# Fitting a minibinder to a MaoC-like domain-containing protein

This site on a MaoC-like domain-containing protein poses a mixed chemical problem. Aromatic and aliphatic side chains on its helices and strands lie beside loops containing glycine, proline and arginine. A binder has to cover the nonpolar surface while leaving nearby charges and backbone groups with either a partner or access to water.

Target sequence: MRLAELSPIGERVTLDTLHFSAEDIIRFARDFDPQPFHLDAEAARNSVFGGLCASGWHTGAGWMKSFLSHWAKEVKRLKLQGLEPPKLGPSPGFRELKWKKPVFAGDDVTYFVTLLDARPLESRPGIWLNITFNEGVNQSGETVLTFQSGVLEFD

Starting minibinder, 77 residues: GERDEIYRKAAAHARKIARKLASGEISADPPPFDLPPEDMDELLRLWDQLQDLRRRTGSDSIDDPYRFEEALLPGKS

The two are predicted to dock like this:
């Protein structure tokens, strides 16, 4: 089946909620974004952020992790129903990445995906391009992350 | 290993796309994600290599798609 059949255009889908512990924030930052305000609570408390916070890249990776977790469940559910899941391929990119608010140690972020468009690639028969709007929202209902992705899909 | 090489090439591909966006060779307006033909070919080729590796090794790890997409994120070397 097509992704647009599973997820109608404009319909917001809840993916997963991730907890951002201090330990996880520090671990990610050591490898990918080693700034004092992502590594050390005391330094972060004295920074413009006022507390230990996740790298923006960590919050973005959280969306991908949440999507893959959700997708694995959807694939299982569809196969149990005798349906063929959409054949999702790689992303050719993302755009309009905005880190709207910090994600602090102890925060939970709930992630969402909304399909905005789905069309065949004219130059490549059998390949569809899906465009998604992606969000992260913290436990206070504040949007912390938005971006758009392309996702290829095969017949 | 072979998986690390695929991810390294995916990261290099992403950097090439970022440079083309910065230079204006690829439009930065809210466009379709329709890459130039050579760049789309490279993306599809790398994806096919990863799927072939998964079949040959019997890997159904949820982490492999995550690692491929993570390699496309800014901040990966």
């Amino acid at each position: 089946m097509r992704l647009a059949e599973l997820s109608p255009i404009g319909e917001r889908v809840t993916l997963d909620t991730l907890h951002f512990s201090a330990e996880d924030i520090i671990r990610f930052a050591r490898d990918f974004d080693p700034q004092p305000f992502h590594l050390d609570a005391e330094a972060a408390r004295n920074s413009v952020f006022g507390g230990l916070c996740a790298s923006g890249w960590h919050t973005g990776a959280g969306w991908m992790k949440s999507f893959l977790s959700h997708w694995a469940k959807e694939v299982k559910r569809l196969k149990l129903q005798g349906l063929e899941p959409p054949k999702l391929g790689p992303s050719p990119g993302f755009r309009e990445l905005k880190w709207k608010k910090p994600v602090f140690a102890g925060d939970d972020v709930t992630y969402f995906v909304t399909l905005l468009d789905a069309r065949p690639l004219e130059s490549r028969p059998g390949i569809w391009l899906n465009i998604t709007f992606n969000e992260g929202v913290n436990q206070s209902g504040e949007t912390v992350l938005t971006f758009q992705s392309g996702v290829l899909e095969f017949d | 290993g072979e998986r690390d090489e695929i991810y390294r090439k995916a990261a290099a591909h992403a950097r090439k796309i970022a440079r083309k966006l910065a230079s204006g060779e690829i439009s930065a307006d809210p466009p379709p994600f329709d890459l130039p033909p050579e760049d789309m070919d490279e993306l599809l080729r790398l994806w096919d290599q990863l799927q072939d590796l998964r079949r040959r090794t019997g890997s159904d790890s949820i982490d492999d798609p995550y690692r491929f997409e993570e390699a496309l994120l800014p901040g990966k070397s």

The structures and outcomes here are all predictions, with no measurements of binding behind them. Each variant is made from the best design so far, called the working design, and compared with it.

At the start, the binder's Phe33 reaches from a loop to lie against the target's Pro92 to Arg95 segment and neighboring strands. In the binder's second helix, Leu44 and Trp47 meet target Phe154, while Asp41 forms a salt bridge with target Arg124. Its third helix touches target Trp57 through Pro74.

## The third helix and the start of the second

With leucine in place of Glu70 and phenylalanine in place of Leu73, predicted affinity falls. Neither original residue has a steady contact, whereas Leu70 meets target Met64 and Phe73 meets target Trp57 and Ala61. The binder also shifts, and its Ala28 gains a backbone hydrogen bond to target Arg95. These added contacts do not explain the loss, though the shift may signal a poorer overall fit. The starting sequence remains the working design.

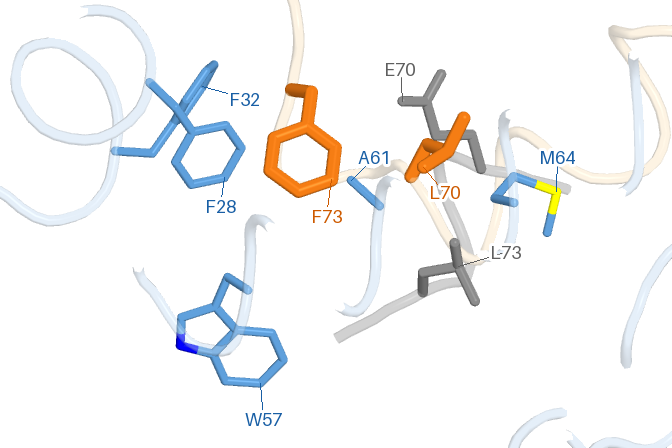
Leucine in place of Glu70 and phenylalanine in place of Leu73, with the old binder laid onto the new pose, old side chains gray, new ones orange, and target Phe28, Phe32, Trp57, Ala61 and Met64 blue. The close-ups each come from a single predicted structure, whose polar contacts are dashed; the text follows the consensus of the predictions, so the two can differ.

Isoleucine in place of Pro65 makes predicted affinity rise sharply. The proline has no lasting contact, but isoleucine rests against target Leu68, and binder Glu70 now reaches target Phe32. Proline restricts the backbone and lacks the amide hydrogen used in helical hydrogen bonds, so removing it may help the third helix settle onto the target. Ile65 enters the working design.

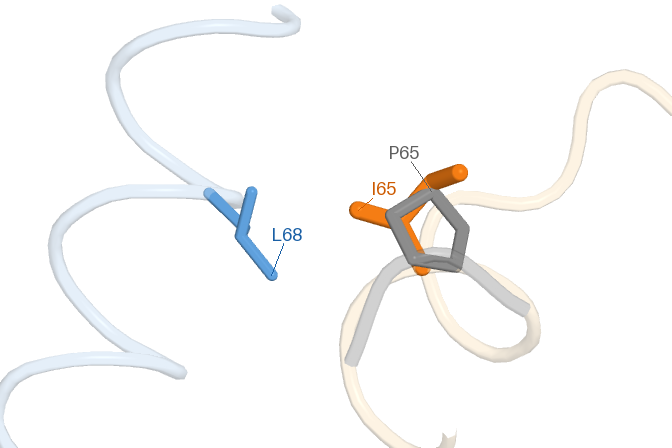
Isoleucine in place of Pro65, beside target Leu68.

Tryptophan in place of Pro37 brings a large fall in predicted affinity. In the second helix, Pro37 makes a backbone hydrogen bond to target Arg124. Tryptophan lies against target Ser123 and Arg124 without that bond. Binder Met40 also loses contact with the arginine, and binder Pro31 loses its backbone hydrogen bond to target Arg95. The bulky ring probably disturbs a close backbone fit, and Pro37 stays.

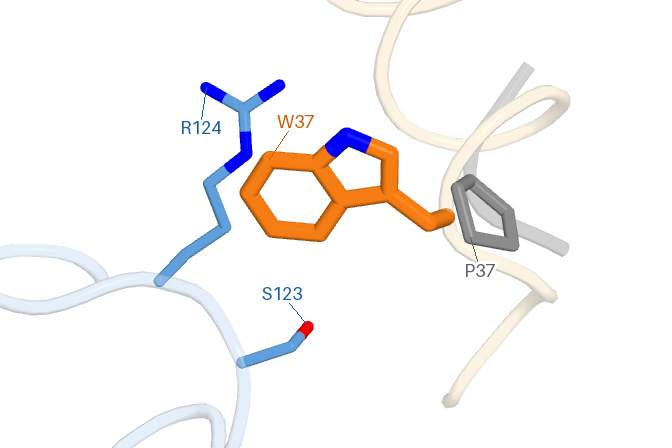
Tryptophan in place of Pro37, with target Ser123 and Arg124.

## The helical face around target Trp57 and Met64

Predicted affinity holds about level with isoleucine in place of Leu73. In the working design, the leucine touches target Met64. Isoleucine touches target Trp57 instead, while binder Glu70 and Pro74 lose their respective contacts with target Phe32 and Trp57. A side chain of equal size but different branching seems to rearrange the packing without benefit, and the edit is set aside.

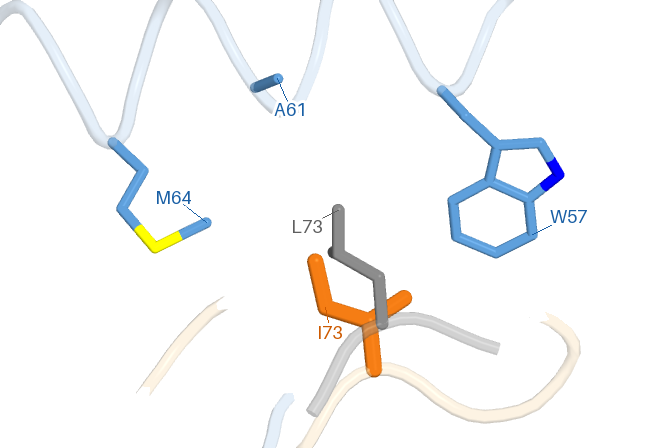
Isoleucine in place of Leu73, near target Trp57, Ala61 and Met64.

When leucine in place of Glu70 and phenylalanine in place of Leu73 are tried alongside Ile65, predicted affinity rises. Leu70 keeps the glutamate's contact with target Phe32, offering that ring a nonpolar neighbor. Where Leu73 meets only target Met64, Phe73 also reaches Trp57, Gly60, Phe94 and Phe147, an aromatic-rich pocket suited to a phenyl ring.

Both edits join the working design, and neither can be credited alone. The same pair lowers predicted affinity when Pro65 is present, which suggests that its value depends on how the helix is seated.

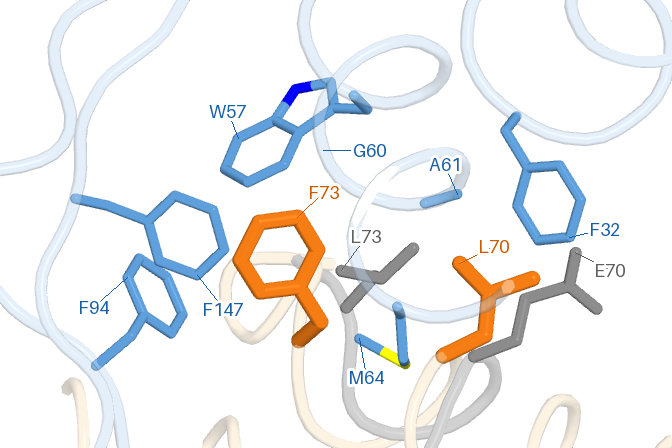
Leucine in place of Glu70 and phenylalanine in place of Leu73, among target Phe32, Trp57, Met64, Phe94 and Phe147.

Arginine in place of Glu69 leaves predicted affinity much the same. Glutamate touches target Met64 and hydrogen-bonds to the backbone of target Ser91. Arginine keeps the Met64 contact, adds target Leu68 and bonds to the backbone of target Gly89 instead. One long polar side chain apparently substitutes for another despite the reversed charge. The working design keeps Glu69.

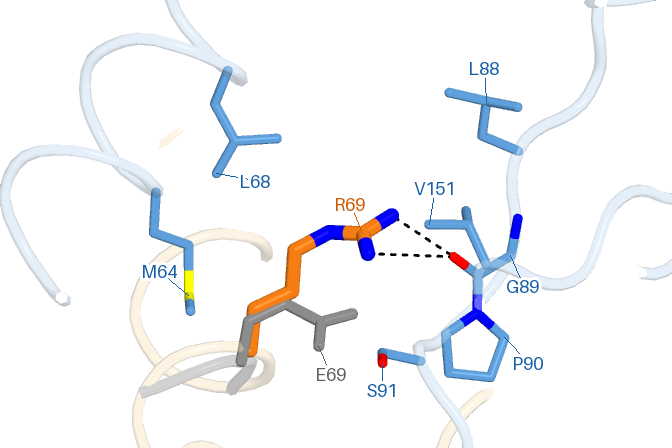
Arginine in place of Glu69, with target Met64, Leu68, Gly89 and Ser91.

## The nonpolar pockets and their arginine neighbors

A variant with isoleucine in place of Phe33 and asparagine in place of Phe73 sees predicted affinity fall. Ile33 retains most of the ring's partners but loses target Phe94, while Asn73 keeps only Phe94 from its pocket. Binder Asp34 gains a salt bridge with target Arg119, but binder Pro31 loses its hydrogen bond to target Arg95. Poorer filling of nonpolar space is a likely cause, although the two edits cannot be separated. Both phenylalanines stay.

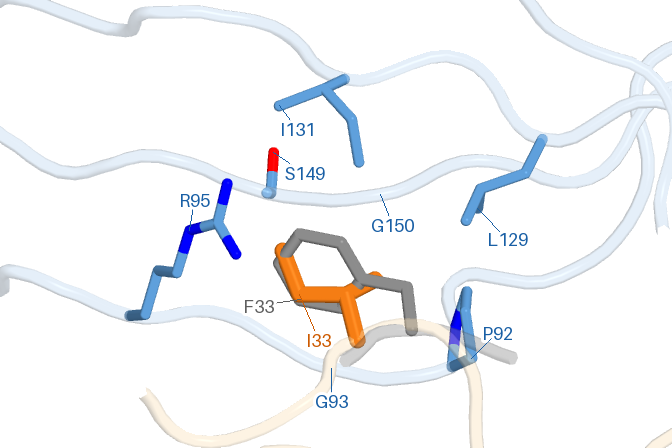
Isoleucine in place of Phe33, against target Pro92, Gly93, Arg95, Leu129 and Ile131.

Glutamate in place of Pro30 makes little difference to predicted affinity. The proline leans on target Arg95, whereas glutamate finds no steady partner. Binder Pro31 also lets go of that arginine, but Ala28 gains a backbone hydrogen bond to it and Asp29 a salt bridge. Asp29 also comes near the like charge of target Glu96. These gains and losses plausibly cancel, and the edit is not kept.

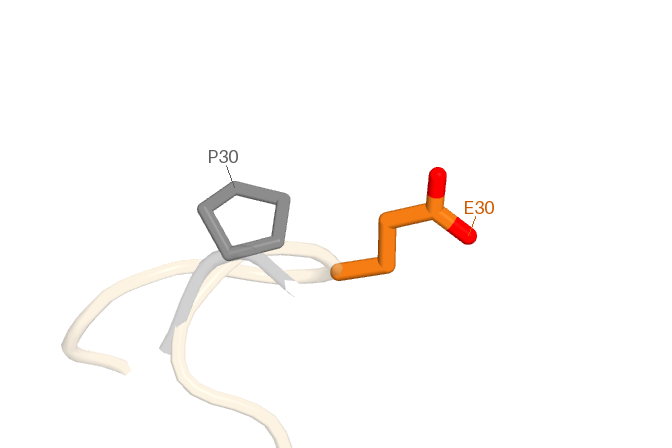
Glutamate in place of Pro30, with the old binder laid onto the new pose and no target residue near enough to draw.

With valine in place of Leu70, predicted affinity is essentially unchanged. The shorter side chain touches target Ala61 rather than Phe32, and binder Phe73 loses contact with target Met64. This position seems to accept either aliphatic residue, and Leu70 remains.

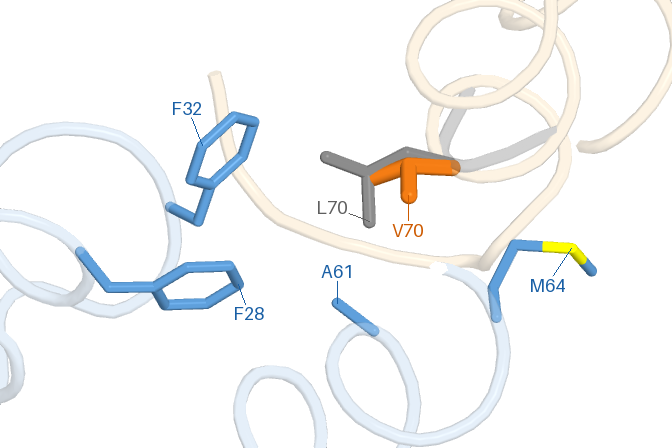
Valine in place of Leu70, near target Phe28, Phe32, Ala61 and Met64.

Glutamate in place of Leu44 makes predicted affinity fall steeply. Leucine sits against target Arg124, Ile127 and Phe154. Glutamate forms salt bridges with target Lys87 and Arg124 and still touches Phe154, but loses Ile127, and the hydrogen bond from binder Pro31 to target Arg95 disappears. Stripping water from a carboxylate beside a nonpolar patch probably costs more than the salt bridges return. Leu44 is retained.

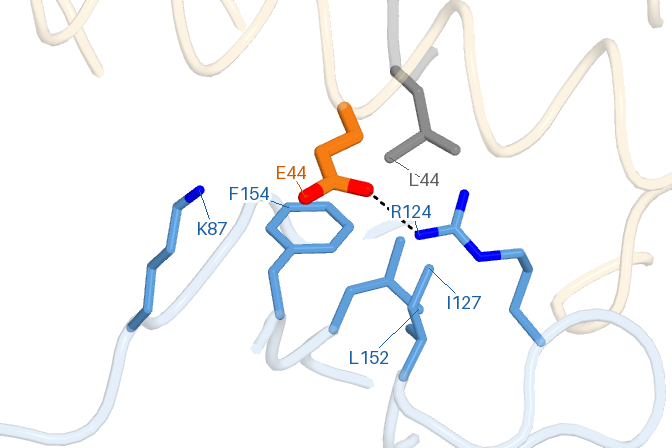
Glutamate in place of Leu44, with target Lys87, Arg124, Ile127 and Phe154.

## Along the third helix, from target Leu68 to Phe32

Combining glutamate in place of Ile62 with methionine in place of Phe73 leaves predicted affinity about level. Glu62 keeps the isoleucine's contact with target Leu68 but loses Ser69. Met73 touches only target Trp57 and Gly60 in the pocket. A flexible nonpolar side chain may therefore be adequate at 73, although one edit could mask the other. Neither is carried forward.

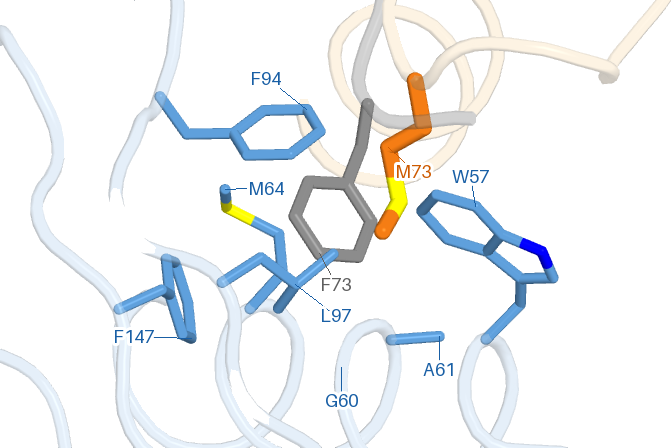
Methionine in place of Phe73, among target Trp57, Gly60, Met64, Phe94 and Phe147.

With methionine in place of Trp47 and aspartate in place of Tyr66, predicted affinity falls a long way. In the working design, Trp47 covers target Gly89, Pro90 and Phe154, and Tyr66 lies along target Ala61, Met64 and Lys65. The variant cannot be placed reliably on the target, so its contacts are unknown. Removing broad rings from two helices may undermine the fit, but either edit could be responsible. The working design keeps both rings.

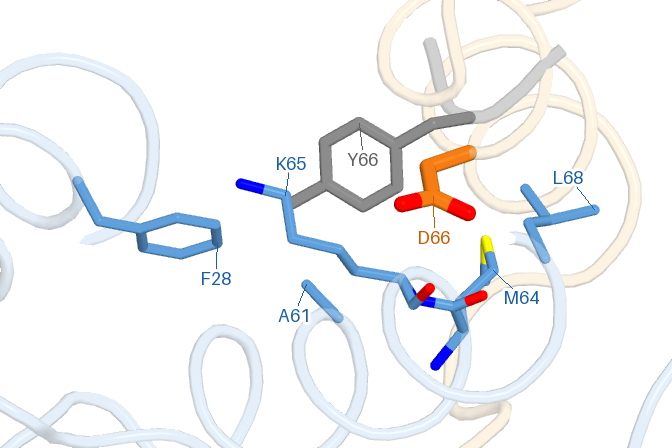
Aspartate in place of Tyr66, with the variant laid onto the earlier design's pose near target Ala61, Met64 and Lys65.

Leucine in place of Glu69 has no clear effect on predicted affinity. It trades the glutamate's contact with target Met64 and hydrogen bond to target Ser91 for contact with target Leu68. Since glutamate, arginine and leucine fare alike, that hydrogen bond appears dispensable. Glu69 stays.

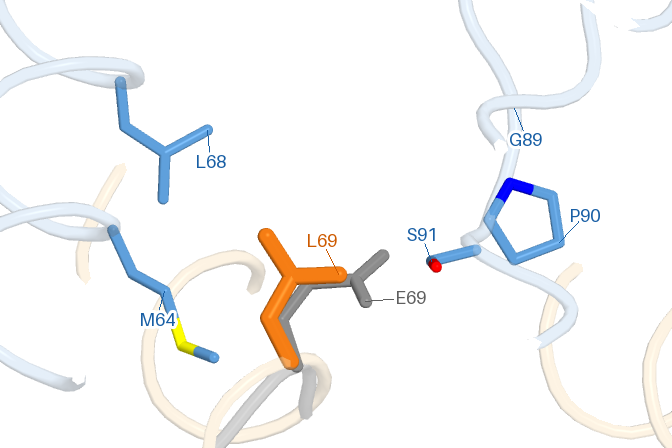
Leucine in place of Glu69, beside target Met64, Leu68 and Ser91.

For glutamate in place of Ile65, predicted affinity holds steady. Both side chains touch target Leu68, glutamate presumably through its methylene groups. That such different residues do equally well suggests that the earlier gain at 65 owes more to removing proline than to adding a hydrophobic group. The working design retains Ile65.

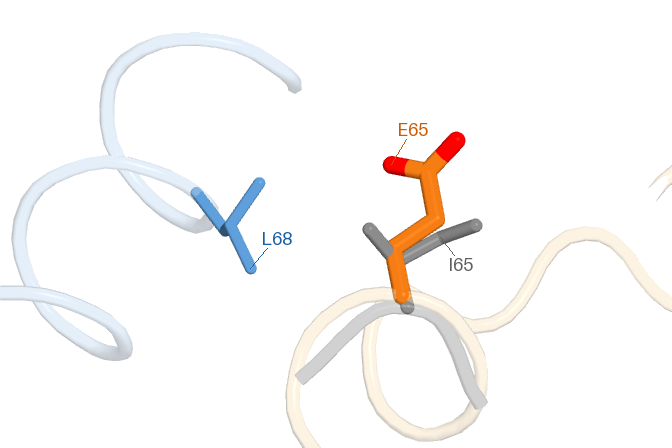
Glutamate in place of Ile65, next to target Leu68.

Threonine in place of Pro74 produces a rise in predicted affinity. Proline only grazes target Trp57, whereas threonine rests against both Trp57 and Phe32. Nearby, binder Leu70 adds target Ala61, binder Phe73 adds target Leu97, and binder Lys76 leaves Trp57 and hydrogen-bonds to the backbone of target Phe32. Releasing proline's constraint may let the end of the helix fit more closely. Thr74 joins the working design.

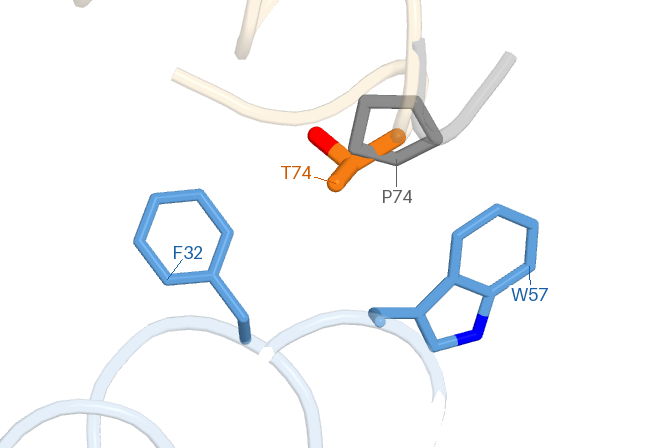
Threonine in place of Pro74, with target Phe32 and Trp57.

## The faces of the second helix

Aspartate in place of Glu38 leaves predicted affinity roughly where it is. Neither residue has a steady contact with the target, and the edit preserves the charge, so there is probably little for the interface to respond to. Glu38 remains.

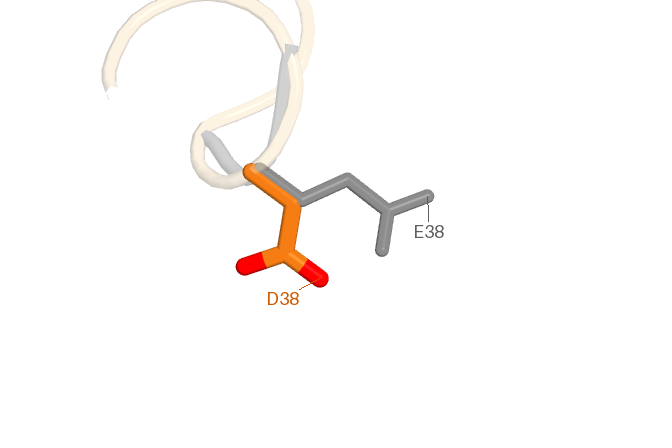
Aspartate in place of Glu38, with no target residue close enough to draw.

With histidine in place of Trp47, predicted affinity shows no real change. The smaller ring meets the same target residues, Gly89, Pro90 and Phe154, so the full bulk of tryptophan seems unnecessary. This casts suspicion on Asp66 in the earlier paired variant, but does not settle the matter, because methionine lacks histidine's flat ring. Trp47 is kept.

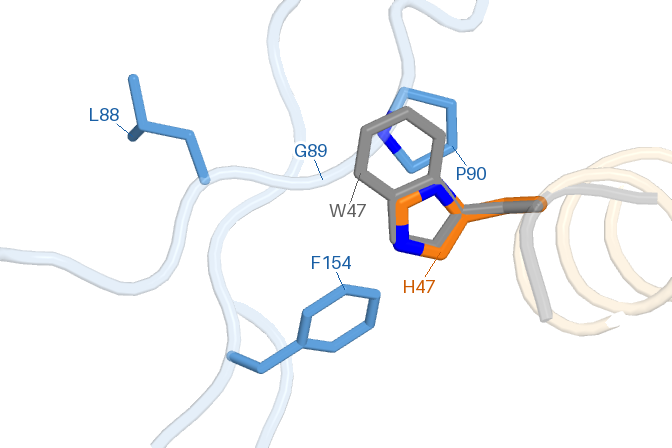
Histidine in place of Trp47, against target Gly89, Pro90 and Phe154.

## The whole interface

The best design overall carries isoleucine in place of Pro65, leucine in place of Glu70, phenylalanine in place of Leu73 and threonine in place of Pro74. Its predicted affinity is far above that of the start, and its interface is modelled with confidence.

Its sequence: GERDEIYRKAAAHARKIARKLASGEISADPPPFDLPPEDMDELLRLWDQLQDLRRRTGSDSIDDIYRFELALFTGKS

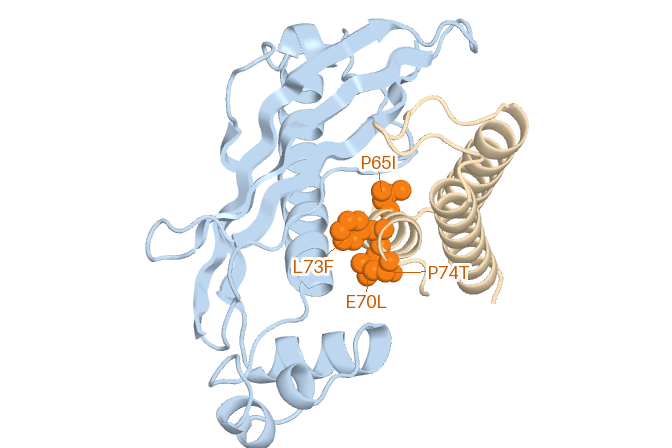
The whole final complex, with the target pale blue, the binder pale orange and side chains that differ from the start as orange spheres.

The predictions favor a binder that covers both the target's loop-and-strand surface and its helical face. On the first, binder Phe33 lies beside target Pro92, a nonpolar Leu44 meets target Ile127 and Phe154, and a ring at 47, either tryptophan or histidine, covers target Gly89 and Pro90. Binder Pro37 and Asp41 supply polar links to target Arg124.

On the helical face, they favor a third helix without proline at 65 or 74. With proline gone from 65, the preferred combination is an aliphatic residue at 70 and a large nonpolar one at 73, with Tyr66 retained against target Met64 and Thr74 against target Phe32 and Trp57. Binder positions 30, 38 and 69 tolerate the substitutions tried.

The predictions argue against a bulky ring at 37 and a negative charge at 44, even one that makes salt bridges. They also disfavor giving up the aromatic side chains together at 33 and 73, or at 47 and 66.